# Side-chain substitutions in a minibinder against a SiaC family domain

A binder at this site faces a mixed surface, where nonpolar side chains lie among acids, lysines and an exposed loop. It must make up for the water it displaces from each. The target is a SiaC family regulatory phosphoprotein domain-containing protein from a Bacteroidota bacterium, and the binder has 93 residues. All structures and outcomes here are model predictions, not experimental results.

Target sequence: MEDFVIKSTHRTPYVHLKDGLIQIIGRSIPENPSVFYKLIYDWIVNYSKTMHTHTQIDLNFEYINTISTKWVFNMLKILGKKPEIKDIMKINWYYEEGDDDMAELGKIFKSLVKSPFTFIETEEQPG

Starting binder: QPPRDEDEDEEEEERRRRRRRRRRYRFLFDLGNQVFYIPPGSEDELAELKEALRAIRAKIAALALNADEDNRNFIELLRPLAELVRRRIRALQ

The two are predicted to dock like this:
């Protein structure tokens, strides 16, 4: 599968999708969430139809609205339907020090998936 | 506590608390058809959290009327979000 890259904007995250790696990084408050996330979702569906020896998923949101969260969760559910991916995919959830909301969202995701799930705290940005 | 200038330490700690409070609610309560932005410590925080909880529960009920897989997944996500909001409400009462 070819690499799929979306450059970030003020309202939409950076996305990098390739064999073995799924990264979504930045701010997610798109004006049209279904248009933005459908592209990523369709890629994930196609990815889930083939065999993979490794899948790393990096989720690093400065902030994210609930509709975007729904799309991200749906992507994880698709990957998790295939036992060979679910048991070995590794989810890295990034949150900034002091961002209790992002940390709590990560805990919700961890409770809802059965895949390896790691929390990565990053340094607080100067205000 | 450092034995030096307590006013400087207090001022720095307050700036850190303001930054943390501002970031805490950036993601919550955008249900697609309703948006709640609820800064911690605001005068309306408790009332807005109660309204957000009602809206989340109404969304769950509406999604259940046509519970295809996408809607079931969203319900699965919304339930712990509602519980998070409920816990915050209890902490403020």
């Amino acid at each position: 599968m070819e690499d799929f890259v979306i450059k970030s904007t003020h309202r939409t995250p950076y996305v990098h999708l390739k064999d073995g790696l799924i990264q979504i990084i930045g701010r997610s408050i798109p004006e049209n969430p279904s248009v933005f996330y459908k592209l990523i979702y369709d890629w994930i569906v196609n990815y889930s139809k083939t065999m993979h020896t490794h899948t790393q998923i990096d989720l690093n949101f400065e902030y994210i609205n609930t509709i975007s969260t729904k799309w991200v969760f749906n992507m994880l559910k698709i990957l998790g339907k295939k036992p060979e991916i679910k048991d070995i995919m590794k989810i890295n959830w990034y949150y900034e020090e002091g961002d209790d909301d992002m940390a709590e969202l990560g805990k919700i995701f961890k409770s809802l998936v059965k895949s390896p799930f790691t929390f990565i705290e990053t340094e607080e940005q100067p205000g | 506590q450092p034995p030096r200038d307590e006013d400087e330490d207090e001022e720095e700690e307050e700036r850190r608390r303001r930054r943390r409070r501002r970031r805490r609610y950036r993601f919550l309560f955008d249900l697609g058809n309703q948006v709640f932005y609820i800064p911690p410590g605001s005068e309306d925080e408790l009332a807005e959290l109660k309204e957000a909880l009602r809206a989340i529960r109404a969304k769950i009920a509406a999604l259940a009327l046509n519970a295809d897989e996408d809607n079931r997944n969203f319900i699965e996500l919304l339930r712990p979000l509602a519980e998070l909001v409920r816990r915050r409400i209890r902490a403020l009462q």

Each candidate is made from the running best and compared with it. Substitutions always refer to the binder.

## L28N/L77I

Loop residue L28 grazes target T66 and D101, while L77, in the third helix, rests against target T69 and K70. Predicted affinity is essentially unchanged, and the starting design stays. N28 meets target N65 and hydrogen-bonds to T66 through its backbone, and I77 reaches target F109 and L112. Position 77 apparently accepts another aliphatic shape.

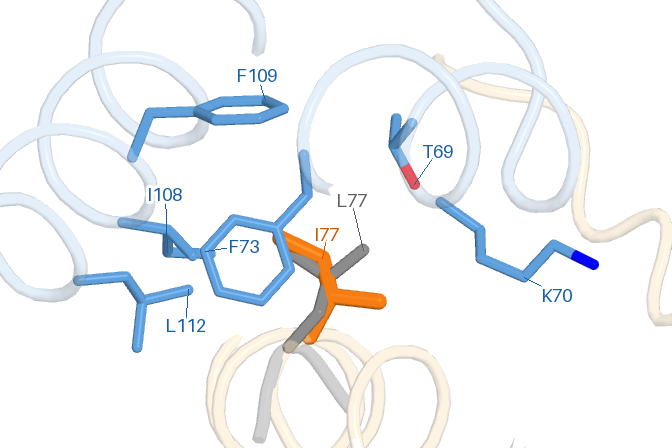
L77I beside target T69, K70, F109 and L112, with the old side chain gray, the new one orange and the target blue. Here and below, any dashes link polar atoms that lie close in one sampled model; the discussion ignores those that don't recur across predictions.

## Q1S

The N-terminal Q1 has no lasting target contact. Predicted affinity holds steady, and the substitution is not kept. S1 also lies away from the interface, which probably explains the indifference.

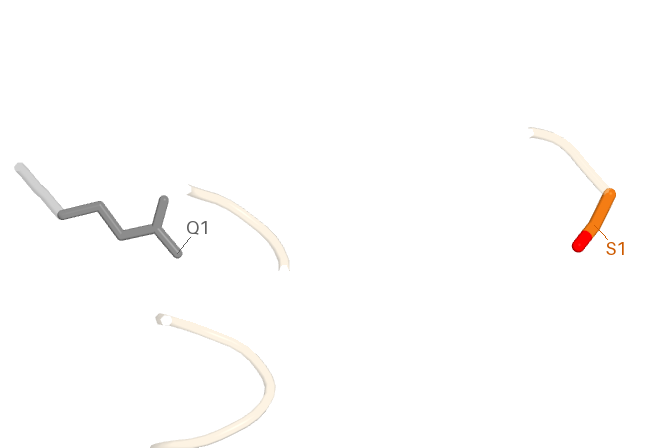
Q1S, with the old binder overlaid on the new pose and no target residue close enough to draw.

## D30H

Loop residue D30 touches and hydrogen-bonds to target N65, and its backbone bonds to target T66 and I67. The substitution has no clear effect on predicted binding and is set aside. H30 preserves all but the I67 bond, suggesting that the carboxylate is dispensable.

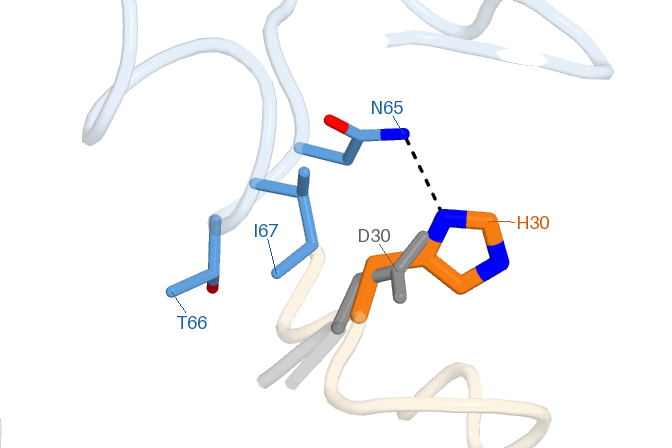
D30H beside target N65, T66 and I67.

## L28V

L28 only brushes target T66 and D101. Predicted affinity stays level, so the starting design remains. V28 lies against target Y63 and N65 and makes a backbone hydrogen bond to T66, a gain perhaps offset by binder D30 losing its bond to target I67.

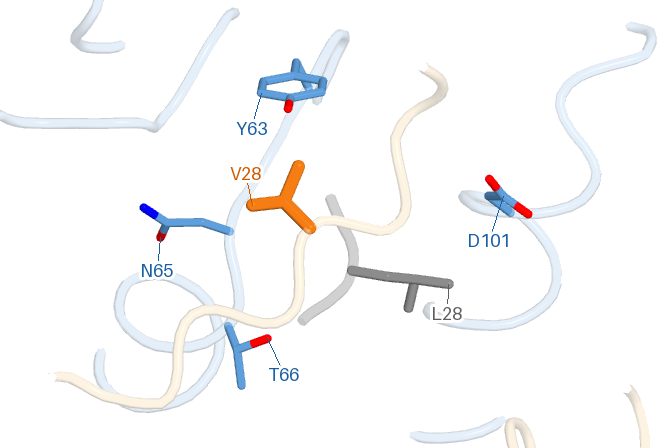
L28V with target Y63, N65, T66 and D101.

## R19S/L77E

R19, in the first helix, forms a salt bridge with target E124, and L77 contacts target T69 and K70. Predicted affinity falls sharply, and the candidate is discarded. No reliable binding pose emerges. Burying a carboxylate at 77 is a plausible cause, although the loss of arginine may contribute.

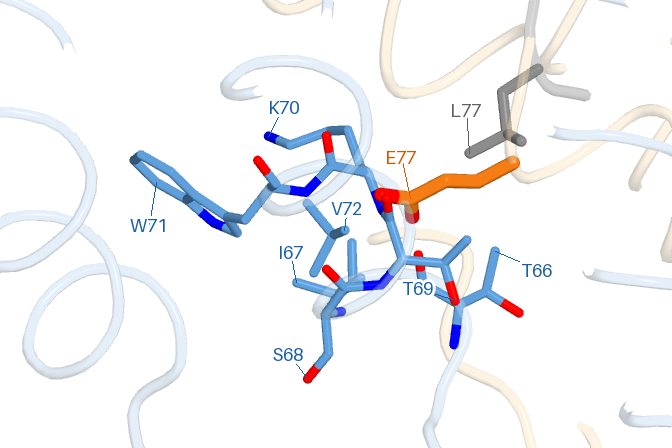
L77E overlaid on the earlier design's pose, near target T69, K70 and V72.

## F27I/L28I

In the loop, F27 lies against target D101 and L105, and L28 skims target T66 and D101. Predicted affinity increases, and this candidate becomes the running best. I27 keeps both partners and adds a backbone hydrogen bond to D101. I28 contacts target Y63 and N65 and pairs backbones with target I64 and T66, while binder R26 also pairs with I64. Beta-branched residues favor extended backbones and may stabilize this strand-like pairing, though neither substitution can be credited alone.

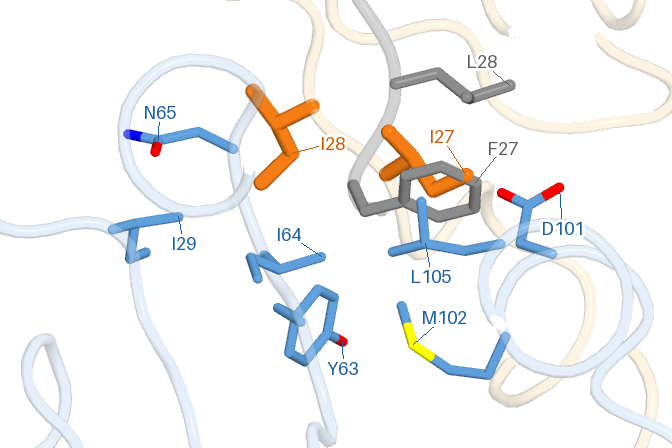
F27I/L28I with target Y63, I64, N65, D101 and L105.

## R26V

In the running best, loop residue R26 forms salt bridges with target E96 and D99, hydrogen-bonds to target E62, I64 and D101, and lies along target Y63 and M102. Valine here is predicted to impair binding and is rejected. V26 barely reaches Y63 and D101, presumably lacking the length and charge this acidic patch calls for.

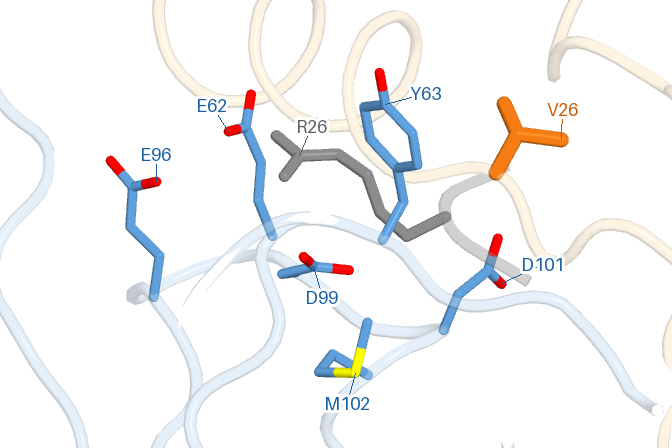
R26V among target E62, Y63, E96, D99, D101 and M102.

## L77Q/R88L

L77 now touches target T69, K70 and F73, and R88, further along its helix, pairs with target D101. A large decrease in predicted affinity rules this candidate out. The complex cannot be modelled with confidence. Both severe losses so far put a polar group at 77, suggesting a need for nonpolar character, but each also removes a salt bridge.

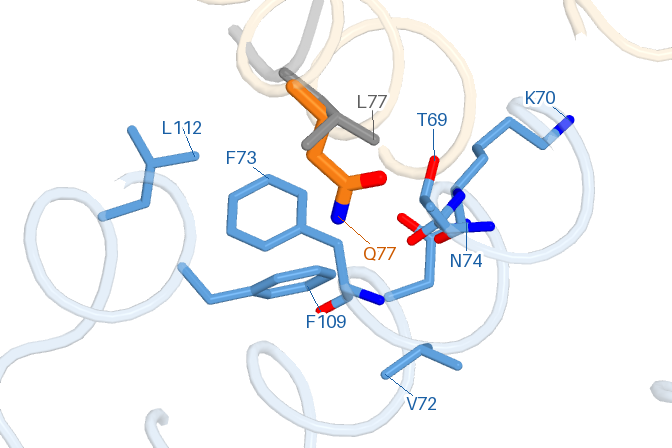
L77Q overlaid on the earlier design's pose, near target T69, K70, F73 and F109.

## F29E/R88E

Loop residue F29 rests on target T66, and R88 forms a salt bridge with target D101. The pair is expected to reduce affinity and is dropped. E29 scarcely meets T66, and E88 places a like charge near D101. The binder moves, and its R26 loses backbone pairing with target I64. Repulsion and poorer packing could both be responsible.

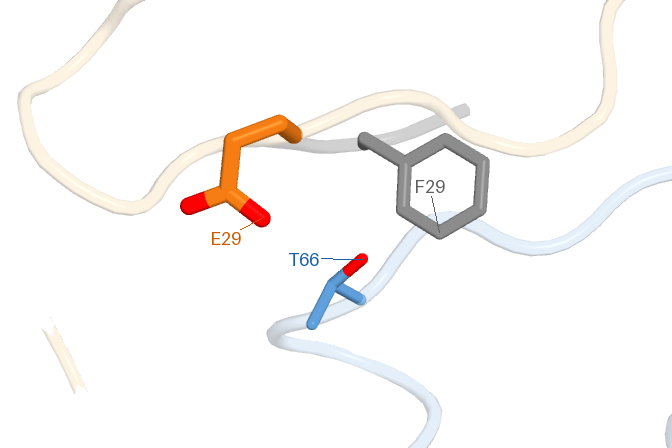
F29E beside target T66.

## I27V

I27 contacts target D101 and L105, with a backbone hydrogen bond to D101. Predicted affinity falls, so isoleucine stays. V27 touches only D101, and the binder repositions. Beta-branching alone seems insufficient: the side chain probably has to reach L105, as both phenylalanine and isoleucine do.

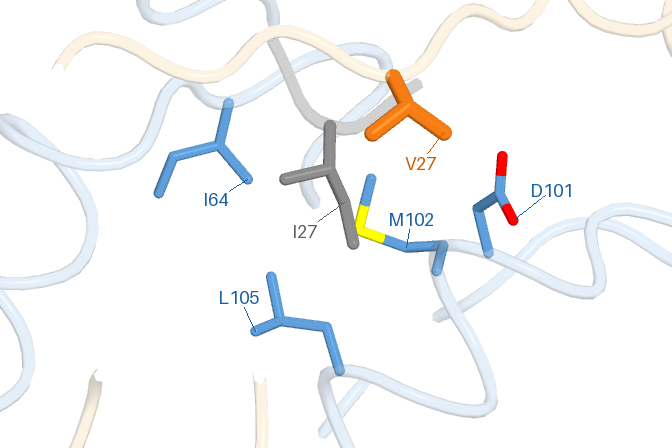
I27V with target I64, D101, M102 and L105.

## F29H

F29 sits against target T66. Histidine is predicted to impair binding and is not adopted. H29 still touches T66, but the binder settles differently, and its R26 loses contact with target I64 and D99. Glutamate at 29 accompanied similar losses, so a nonpolar ring may help hold the loop in place.

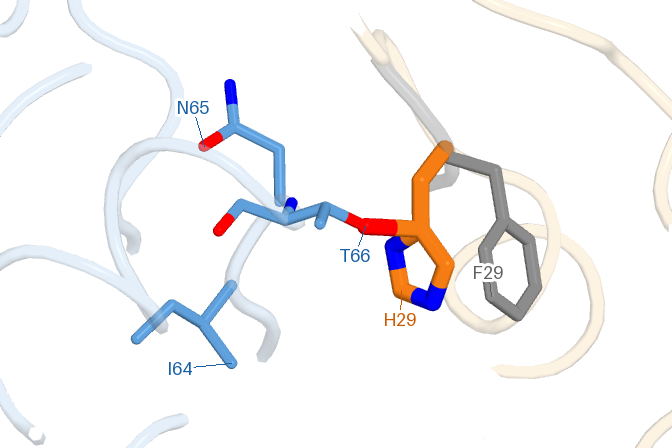
F29H near target I64, N65 and T66.

## R18D/F74M

R18, in the first helix, has no stable target partner, while F74, in the third, contacts target I67 and K70. Predicted affinity decreases, leaving the running best unchanged. D18 remains unengaged, and M74 retains only K70. Reduced nonpolar coverage is a possible reason, but the charge reversal at 18 may also matter.

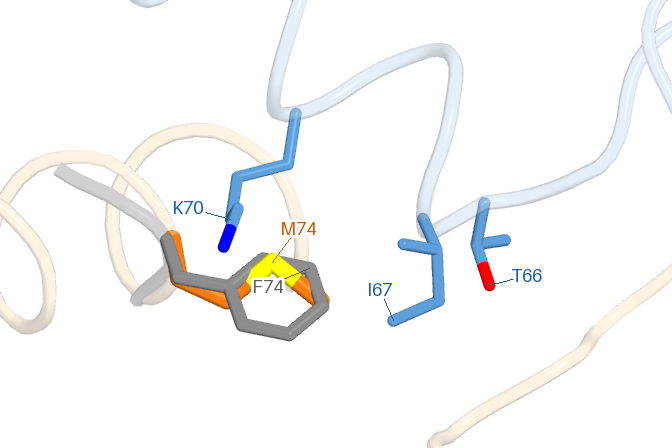
F74M beside target T66, I67 and K70.

## R18L/R24A

R18 makes no persistent contact, whereas loop residue R24 forms a salt bridge with target E62 and touches and hydrogen-bonds to target Y63. Predicted affinity is about the same, and neither substitution is retained. L18 and A24 both stay clear of the target. The R24 contacts therefore seem to add little, perhaps because water competes for them.

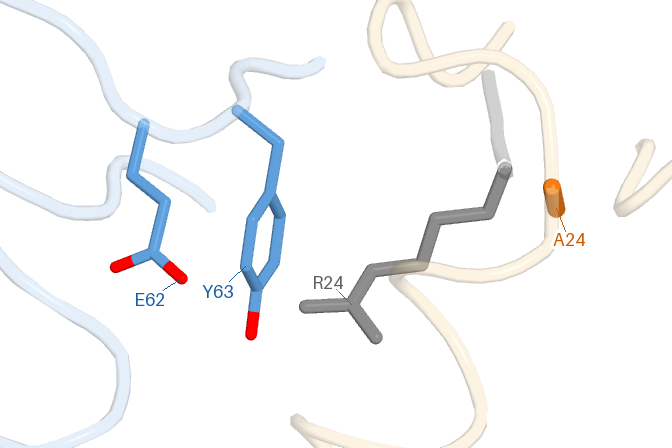
R24A with target E62 and Y63.

## L31Q/D70S

Loop residue L31 lightly touches target T66. In the third helix, D70 forms a salt bridge with target K70 and a hydrogen bond with target N74. The combination is expected to reduce affinity and is discarded. Neither new residue holds a target contact, and binder L77 parts from K70. Losing the aspartate's interactions is a likely contributor, though it is not tested alone.

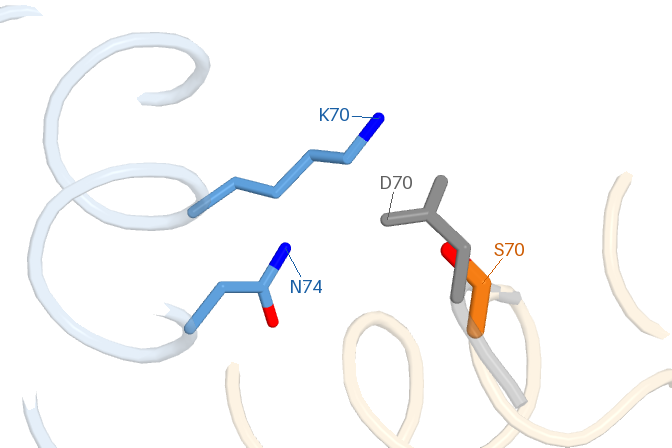
D70S beside target K70 and N74.

## D30V

In the running best, D30 lies against target N65, and its backbone hydrogen-bonds to target T66. Predicted affinity rises, and the candidate becomes the new running best. V30 keeps both contacts, while binder R23 gains a salt bridge with target E124. The local contacts do not explain the gain. Valine may suit an extended loop, or cost less to remove from water than aspartate or histidine.

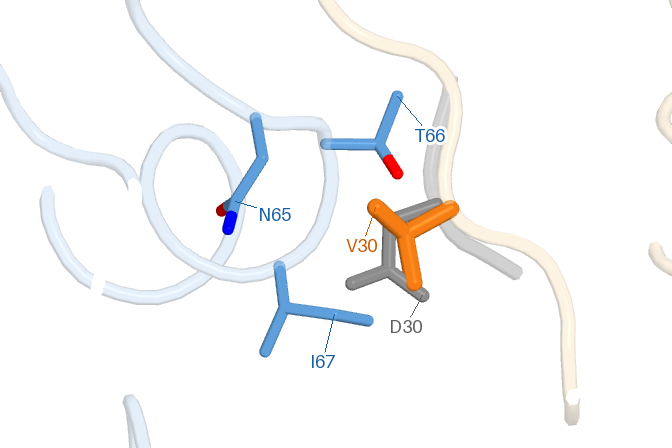
D30V near target N65, T66 and I67.

## R20H/P80G

R20, in the first helix, has no regular target contact, and P80, in the third, rests on target I108. Predicted affinity decreases, and the pair is rejected. H20 finds no partner, G80 hardly touches I108, and binder E76 loses its salt bridge with target K77. Glycine may remove both packing surface and rigidity, although its effect is not isolated.

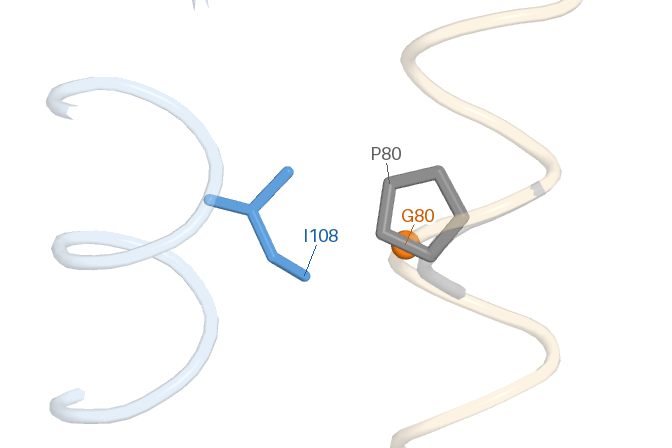
P80G beside target I108.

## I28E/V30D

I28 pairs backbones with target I64 and T66. Both it and V30 touch target N65, and the V30 backbone also bonds to T66. Predicted affinity falls, so neither substitution is carried forward. E28 and D30 preserve these contacts, but binder I27 loses its hydrogen bond to target D101, and binder R23 its salt bridge with target E124. Undoing D30V may account for the decrease, leaving the contribution of E28 uncertain.

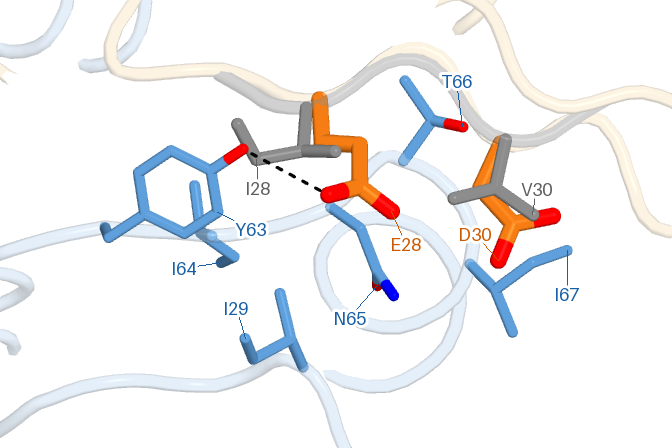
I28E/V30D with target Y63, I64, N65, T66 and I67.

## The resulting design

The best design overall carries F27I/L28I/D30V. Its predicted affinity is far higher than that of the starting binder, and its interface is modelled with confidence.

Final binder: QPPRDEDEDEEEEERRRRRRRRRRYRIIFVLGNQVFYIPPGSEDELAELKEALRAIRAKIAALALNADEDNRNFIELLRPLAELVRRRIRALQ

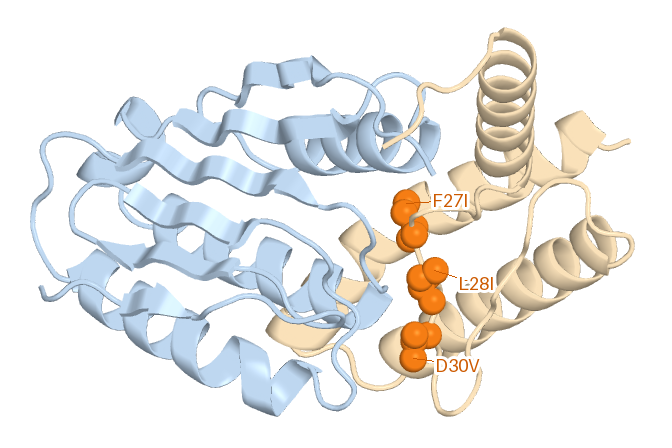
The final complex, with the target pale blue, the binder pale orange and side chains that differ from the start as orange spheres.

## What the target asks of a binder

The predictions favor an extended binder loop that pairs backbones with target I64 and T66. This loop does best with arginine at 26 for target E96 and D99, a nonpolar residue at 27 long enough to reach target L105, phenylalanine at 29 and valine at 30. Isoleucine at 28 is favored in combination with I27.

In the third helix, the predictions favor nonpolar residues at 74, 77 and 80, facing target K70, F73 and I108, with D70 opposite target K70 and R88 opposite target D101. These preferences are less certain because they come from paired substitutions. Binder positions 1 and 24 appear tolerant.

The changes to avoid, according to the predictions, are short side chains at 26 or 27, polar ones at 29 and probably 77, and probably an acid at 88.